# Minibinder variants against a cyanobacterial pentapeptide repeat protein

The target is a pentapeptide repeat protein from Cyanophyceae.

Target sequence: MNADELLKRYAAGERNFHETNLKEASLREAFLIHINLACANLQEINFSMANLKEANLIGAKLKHACLVMTNLNGANLMDADLTFARLTGSDLIEANLEKANLSDTKMIGVNLSGASLYAANLMEANLLDACLENANLEKANLTEAKLRGASLIEANLRNAFLCESNLEGADLRGADLRGANLSGAFLCGANLEGAKRDQKTIFSGTIHFCVRQV

Starting binder sequence: GPAREKALRIRRIIYKEQAKPLKKNIGLLFAGKLGGEEFKAVKKEADEQLDMIVQLDKDDDELQK

Folding the sequences together gives this model.
Amino acid sequence: MNADELLKRYAAGERNFHETNLKEASLREAFLIHINLACANLQEINFSMANLKEANLIGAKLKHACLVMTNLNGANLMDADLTFARLTGSDLIEANLEKANLSDTKMIGVNLSGASLYAANLMEANLLDACLENANLEKANLTEAKLRGASLIEANLRNAFLCESNLEGADLRGADLRGANLSGAFLCGANLEGAKRDQKTIFSGTIHFCVRQV
Amino acid sequence: GPAREKALRIRRIIYKEQAKPLKKNIGLLFAGKLGGEEFKAVKKEADEQLDMIVQLDKDDDELQK
Repeated sequence: MNADELLKRYAAGERNFHETNLKEASLREAFLIHINLACANLQEINFSMANLKEANLIGAKLKHACLVMTNLNGANLMDADLTFARLTGSDLIEANLEKANLSDTKMIGVNLSGASLYAANLMEANLLDACLENANLEKANLTEAKLRGASLIEANLRNAFLCESNLEGADLRGADLRGANLSGAFLCGANLEGAKRDQKTIFSGTIHFCVRQV
Repeated sequence: GPAREKALRIRRIIYKEQAKPLKKNIGLLFAGKLGGEEFKAVKKEADEQLDMIVQLDKDDDELQK
């Protein structure tokens, strides 16, 4: 299927395109709210500035996709493969990203407020200035993630892996870090006021960088 | 060092100075209230803003290598 066929069928009222092949298609600026693209091949697709609000993208193959400035609010991306995708400036408020693969993604300035990232793979993701307020990151793998300046206010980071992550200037006020592993994380300027931690929380190799800049 | 500092400046420009006007224009396009000439003008501006943001995002890849 190509982009023109998809757009014609969508305009005619069709919503179910599960398992379709749209590899490398250009759907830039497309209006596709509530579309079902579950398990679709969307590798290298151009969705920049598209509206995918509340789309079903469960298990979708989005490797190398361009999702710059895309509206994904409330979308279901559970188990999706977003490896190397570009999501700079996108909105994913209350999206479901449980168990999604977001490794090596570019998510500069992304809005993930209230999103579920339970057990998601965010290894080496670029989350510079991202909003993750109230996000569920329990058991997420944020190893080597770039979180400089990110807001993690009230985020659930229980049992998350933050090994060697860059949290410089990040706002972690009220975040739940019980069981989290921050070994080697860079915490210079991070705000940990009111953050929860327990005896399982690991700060090895980072404790002398844990100074809030005020 | 200097390459890291340039990358951080580019990211701030992408988010704080370029992305916000684009999000506003997207909102206008989707509201359905623009007449034909206004729609074309706003869409052209949004396209140019998006092209610039995508290019800045790609340029940032080189700074992270």

Every structure here is predicted, and every binding outcome is inferred from those predictions rather than measured.

Design 1. The binder substitutions Arg4Thr and Ile26Tyr leave the score about level with the start. Both lie in helix 1. The model cannot place either binder reliably on the target, so there are no contacts to compare. The starting sequence remains the working design.

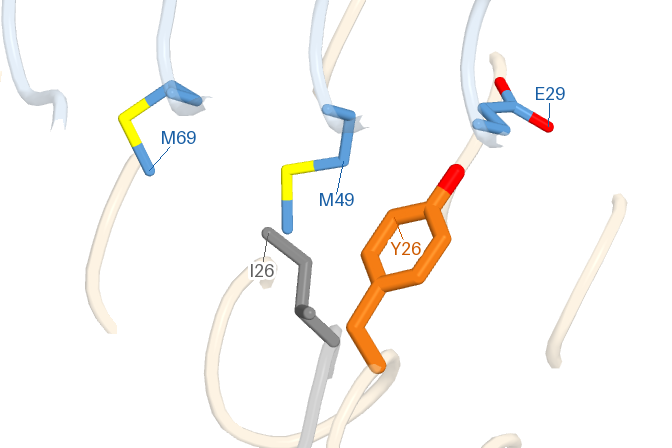
Binder substitution Ile26Tyr with target Glu29, Met49 and Met69, showing the old side chain in gray, the new one in orange and target residues in blue. Only one of the repeated predictions is pictured each time, with dashes for its possible hydrogen bonds; the text follows the consensus of the predictions, so the two can differ.

Design 2. Ile26Val with Leu29Arg gives a predicted loss. In helix 1, one hydrophobic side chain shrinks and another gives way to a positive charge. The binding mode is uncertain before and after, so contacts cannot explain the decline, and neither substitution is kept.

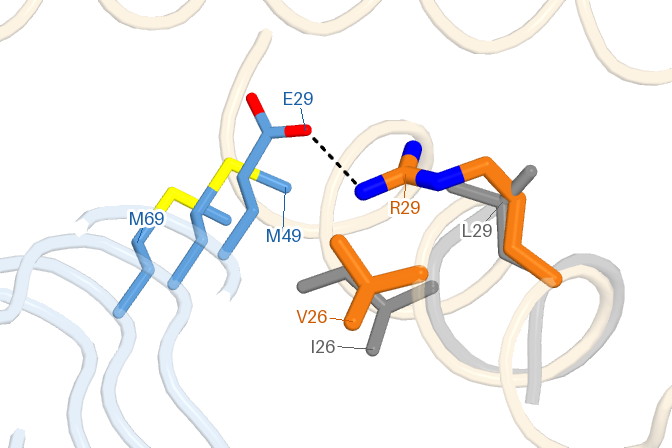
Binder substitutions Ile26Val and Leu29Arg with target Glu29, Met49 and Met69.

Design 3. With Leu50Val and Asp57Glu, both in helix 2, the binder is more likely to bind, by the model. It now takes a well-defined position on the target's loops. Binder Val50 rests against target Met49 and Val68, while binder Glu57 forms a salt bridge with target Arg86, hydrogen-bonds to Thr88 and lies against Lys106. Glutamate is one methylene longer than aspartate, which may bring its carboxylate within reach of these partners, although the two substitutions are not tested separately. This becomes the working design.

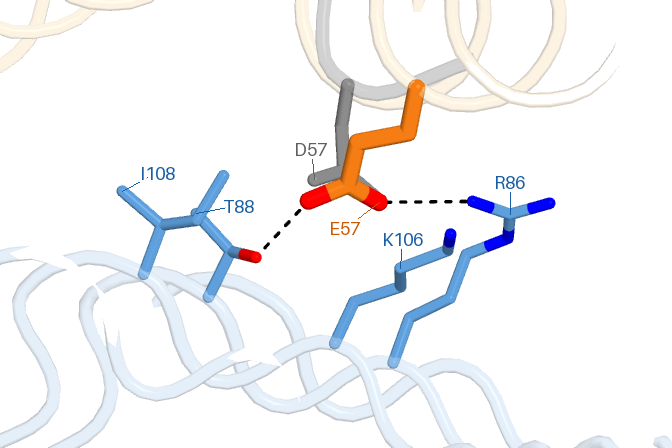
Binder substitution Asp57Glu with target Arg86, Thr88, Lys106 and Ile108.

Design 4. Val50His alone produces a large predicted loss. The valine touches target Met49 and Val68, whereas the histidine variant has no dependable placement at all. A polar imidazole is probably a poor partner for these nonpolar side chains, since burying its nitrogens without hydrogen bonds is costly. The working design is unchanged.

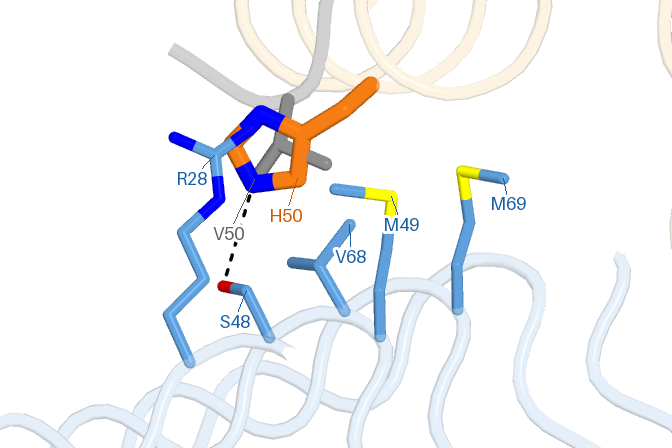
Binder substitution Val50His with target Arg28, Ser48, Met49, Val68 and Met69.

Design 5. Val50Phe is superior by the score. The phenyl ring keeps the contacts with target Met49 and Val68 and also reaches Arg28 and Ser48, suggesting that a larger hydrophobic side chain covers this patch better. Elsewhere, binder Arg12, Ile53 and Asp60 come to lie against target Asp129, Met69 and Ile108, respectively. In exchange, binder Ile26 and Lys43 lose their packing against target Met69 and Glu29, and binder Asp51 loses its salt bridge to target Arg28. Phe50 is carried forward.

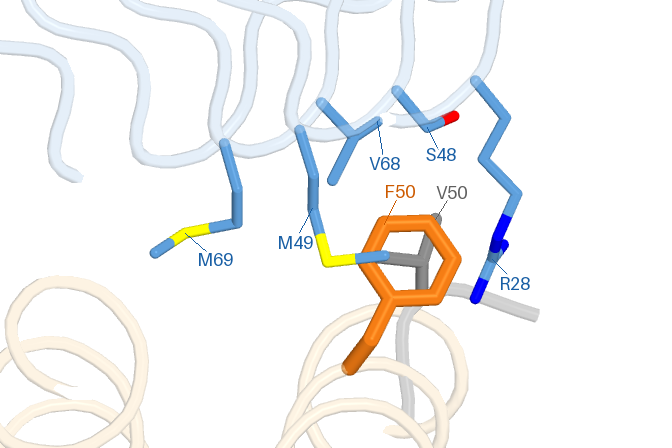
Binder substitution Val50Phe with target Arg28, Ser48, Met49, Val68 and Met69.

Design 6. Leu22Ser together with Phe50Tyr makes binding far less likely, by the model. In the working design, Leu22 of helix 1 contacts target Met69, and binder Phe50 covers the neighbouring patch around target Met49. The variant has no clear binding mode. Serine removes much of the nonpolar surface at position 22, a plausible cause, but this pair cannot separate that effect from the added hydroxyl at position 50. Both are discarded.

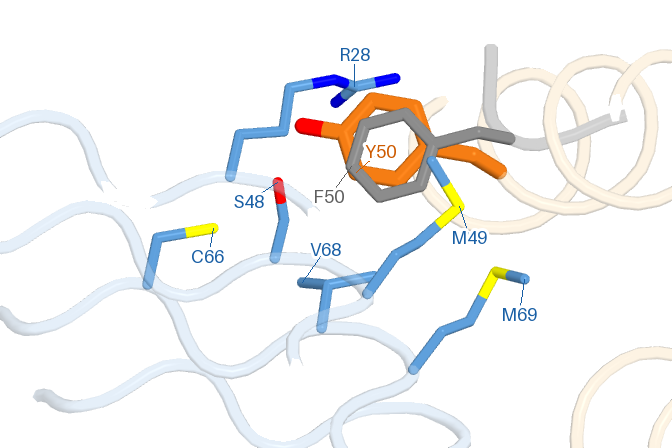
Binder substitution Phe50Tyr with target Arg28, Ser48, Met49, Cys66, Val68 and Met69.

Design 7. Phe30Tyr, in helix 1, is inferior by the score. The phenylalanine sits against target Glu29, Ala30, Phe31, Ala50 and Asn51. Tyrosine adds hydrogen bonds to the backbone of target Met49 and Asn51 but loses contact with both alanines. The new bonds apparently do not repay the lost packing and the cost of stripping water from the hydroxyl. The binder keeps Phe30.

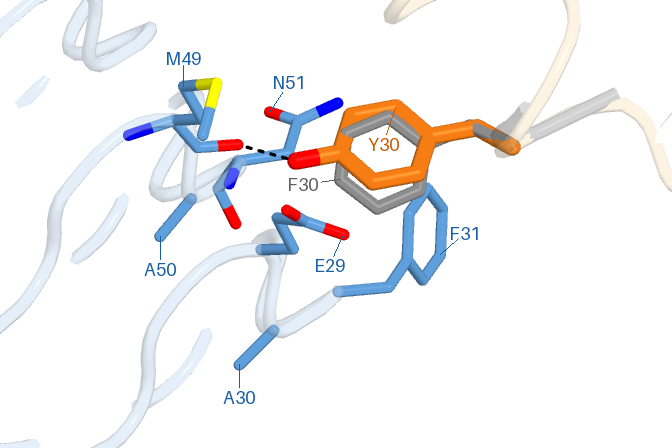
Binder substitution Phe30Tyr with target Glu29, Ala30, Phe31, Met49, Ala50 and Asn51.

Design 8. Combining Arg12Glu, Phe50Glu and Asp61Glu brings a large predicted loss. Beforehand, binder Arg12 and Asp61 form salt bridges with target Asp129 and Lys106, respectively, and binder Phe50 covers target Met49 and Val68. Afterwards, the model cannot dock the binder with any certainty. A carboxylate on the hydrophobic patch and a reversed charge facing Asp129 are both likely liabilities, though neither is isolated here. None of the three is retained.

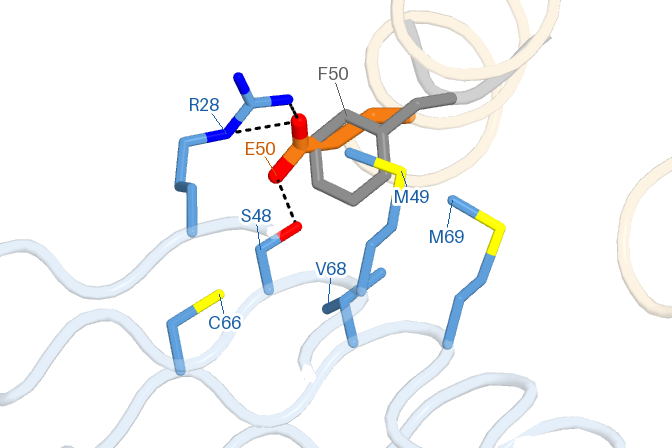
Binder substitution Phe50Glu with target Arg28, Ser48, Met49, Cys66, Val68 and Met69.

Design 9. Asp60Leu and Asp61Val, near the end of helix 2, yield a large predicted gain. Binder Asp60 touches target Ile108 and hydrogen-bonds to Asn126; leucine gives up that bond and lies across both Ile108 and Leu128. Binder Val61 trades the salt bridge with target Lys106 for packing against it. Binder Ile26, Glu57 and Gln64 also gain packing against target Met69, Thr88 and Leu128, while binder Arg12 and Tyr15 lose theirs against target Asp129 and Gly109. This largely aliphatic surface seems to suit nonpolar side chains better than two adjacent carboxylates. The credit belongs to the pair, and both enter the working design.

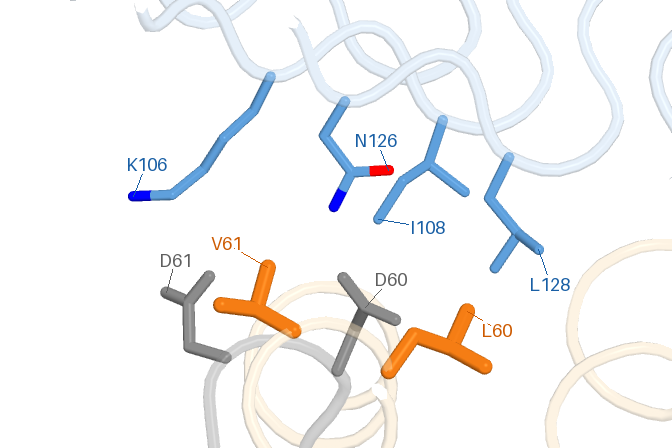
Binder substitutions Asp60Leu and Asp61Val with target Lys106, Ile108, Asn126 and Leu128.

Design 10. The variant carrying Val54Leu and Gln64Phe is far inferior by the score. In helix 2, Val54 only grazes target Arg86, whereas leucine meets target Val68. Binder Phe64 keeps the glutamine's contacts with target Leu128 and Lys146 and adds Arg148, but loses the hydrogen bond to Asn126. Binder Tyr15 regains target Gly109, and binder Ile26 leaves target Met69. The missing hydrogen bond or crowding by leucine may contribute, but the contacts do not readily explain so large a drop. The pair is set aside.

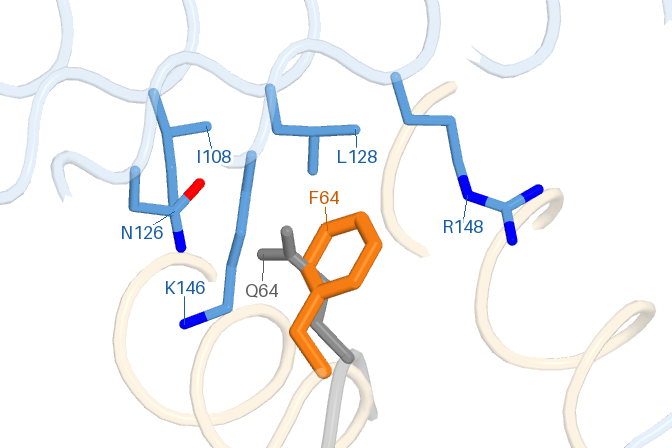
Binder substitution Gln64Phe with target Ile108, Asn126, Leu128, Lys146 and Arg148.

Design 11. Three helix 1 substitutions, Tyr15Phe, Gln18Val and Pro21Lys, make the design more likely to bind, by the model. Binder Tyr15 touches target Thr88 and hydrogen-bonds to the backbone of Gly89 and Ile108; phenylalanine forgoes those bonds and rests on Thr88 and Ile108. Positions 18 and 21 make no consistent target contact in either form, though removing a proline could steady the helix. Binder Ala19 and Leu22 pick up target Met69 and Met49, respectively, as binder Ile26 loses Met69. All three substitutions are carried forward, with their individual contributions unknown.

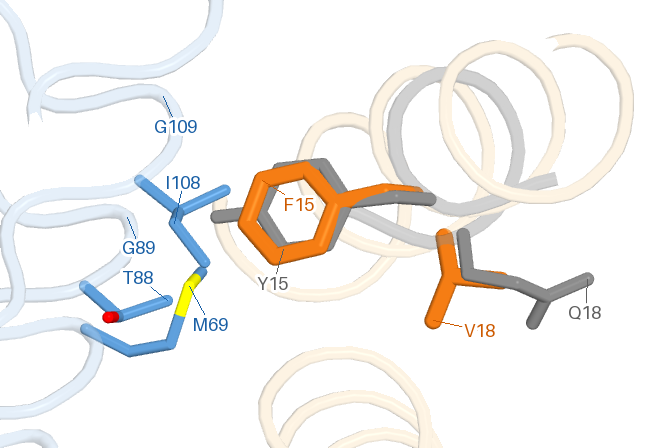
Binder substitutions Tyr15Phe and Gln18Val with target Met69, Thr88, Gly89, Ile108 and Gly109.

Design 12. Ala19Pro plus Phe50Arg results in a large predicted loss. Binder Ala19 normally touches target Met69, and binder Phe50 spans target Arg28, Ser48, Met49 and Val68, but the variant finds no convincing position. Proline may distort helix 1, while arginine would bring a positive charge onto a hydrophobic patch beside target Arg28. Either could be responsible, and neither is kept.

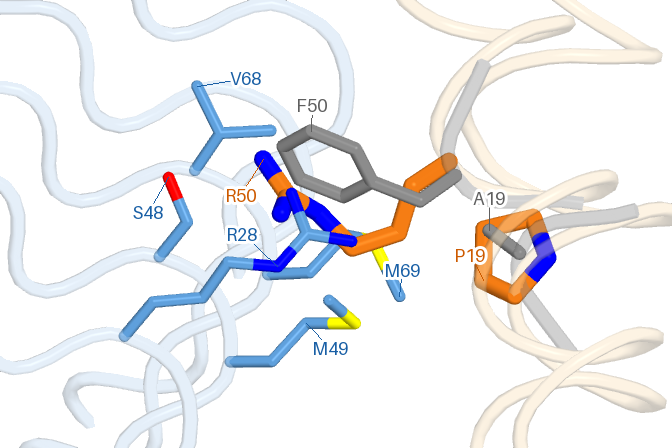
Binder substitutions Phe50Arg and Ala19Pro, overlaid on the earlier design's pose, with target Arg28, Ser48, Met49, Val68 and Met69.

Design 13. With Lys23Arg and Glu57Trp, the model rates binding as much less likely. Binder Lys23 lies along target Met69, hydrogen-bonds to the Gly89 backbone and forms a salt bridge with Asp91. Binder Glu57 engages target Arg86, Thr88 and Lys106. After the substitutions, no reliable complex is predicted. Arginine preserves the charge at position 23, whereas bulky, neutral tryptophan cannot replace the salt bridge to Arg86, making it the likelier but unproven cause. The working design stands.

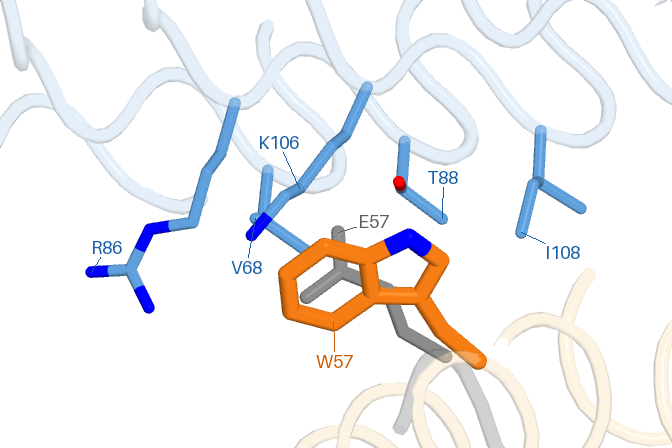
Binder substitution Glu57Trp with target Val68, Arg86, Thr88, Lys106 and Ile108.

Design 14. Phe50Tyr on its own is roughly neutral by the score. Tyrosine retains the contacts with target Arg28, Ser48, Met49 and Val68 and adds a hydrogen bond to Ser48, with no clear benefit. This tolerance points toward Leu22Ser as the problem in design 6, although the surrounding binder sequence has since changed. Phe50 stays.

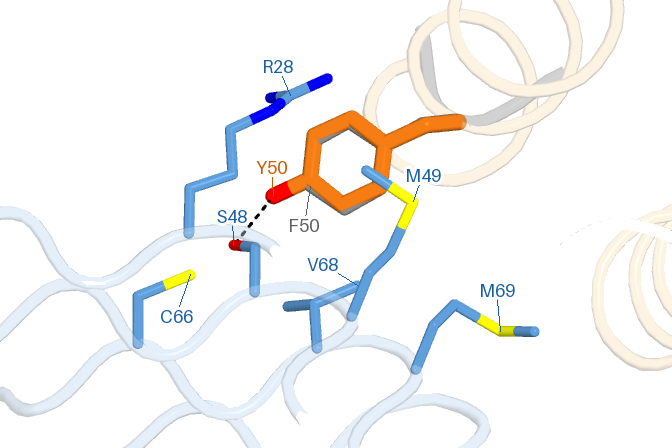
Binder substitution Phe50Tyr with target Arg28, Ser48, Met49, Cys66, Val68 and Met69.

Design 15. Gly1Asp and Val61Glu produce no appreciable predicted change. Position 1, in the binder's terminal loop, has no persistent target contact before or after. Binder Glu61 lies against target Lys106 as valine does and adds a salt bridge, while binder Arg12 regains packing against target Asp129. An acid thus seems acceptable at position 61, hinting that Leu60 matters more in design 9. Neither substitution is adopted.

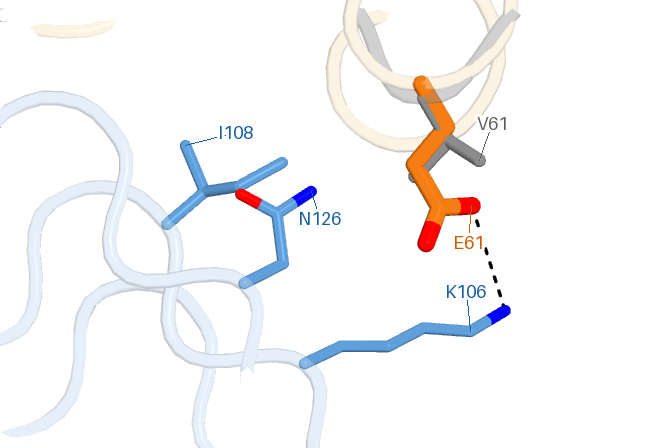
Binder substitution Val61Glu with target Lys106, Ile108 and Asn126.

The best overall is design 11, which is far superior to the start by the score and has a confidently predicted interface. It carries Tyr15Phe, Gln18Val, Pro21Lys, Leu50Phe, Asp57Glu, Asp60Leu and Asp61Val.

Final binder sequence: GPAREKALRIRRIIFKEVAKKLKKNIGLLFAGKLGGEEFKAVKKEADEQFDMIVQLEKDLVELQK

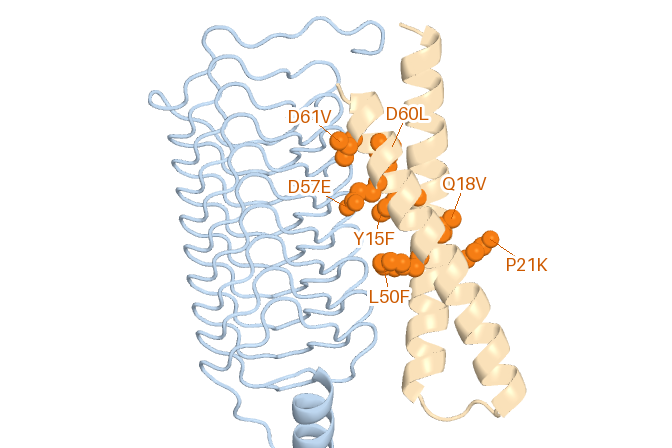
The final complex, with the target in pale blue, the binder in pale orange and side chains that differ from the start as orange spheres.

Against this target, the predictions favor two helices that lay hydrophobic side chains across its loops. Binder position 50 does best with phenylalanine or tyrosine over target Met49 and Val68, while position 30 prefers phenylalanine to tyrosine beside target Ala30 and Ala50. Binder Ala19, Leu22, Ile26 and Ile53 together cover target Met49 and Met69, and binder Phe15 and Leu60 meet at target Ile108.

Around this core, the favored design pairs binder Glu57 with target Arg86, Lys23 with target Asp91, Arg12 with target Asp129 and Gln64 with target Asn126. Position 61 accepts valine or glutamate. The predictions disfavor histidine at binder position 50. On the weaker evidence of combined substitutions, they also argue against a charge at 50, an acid at 12, proline at 19, serine at 22 and added bulk at 54, 57 or 64.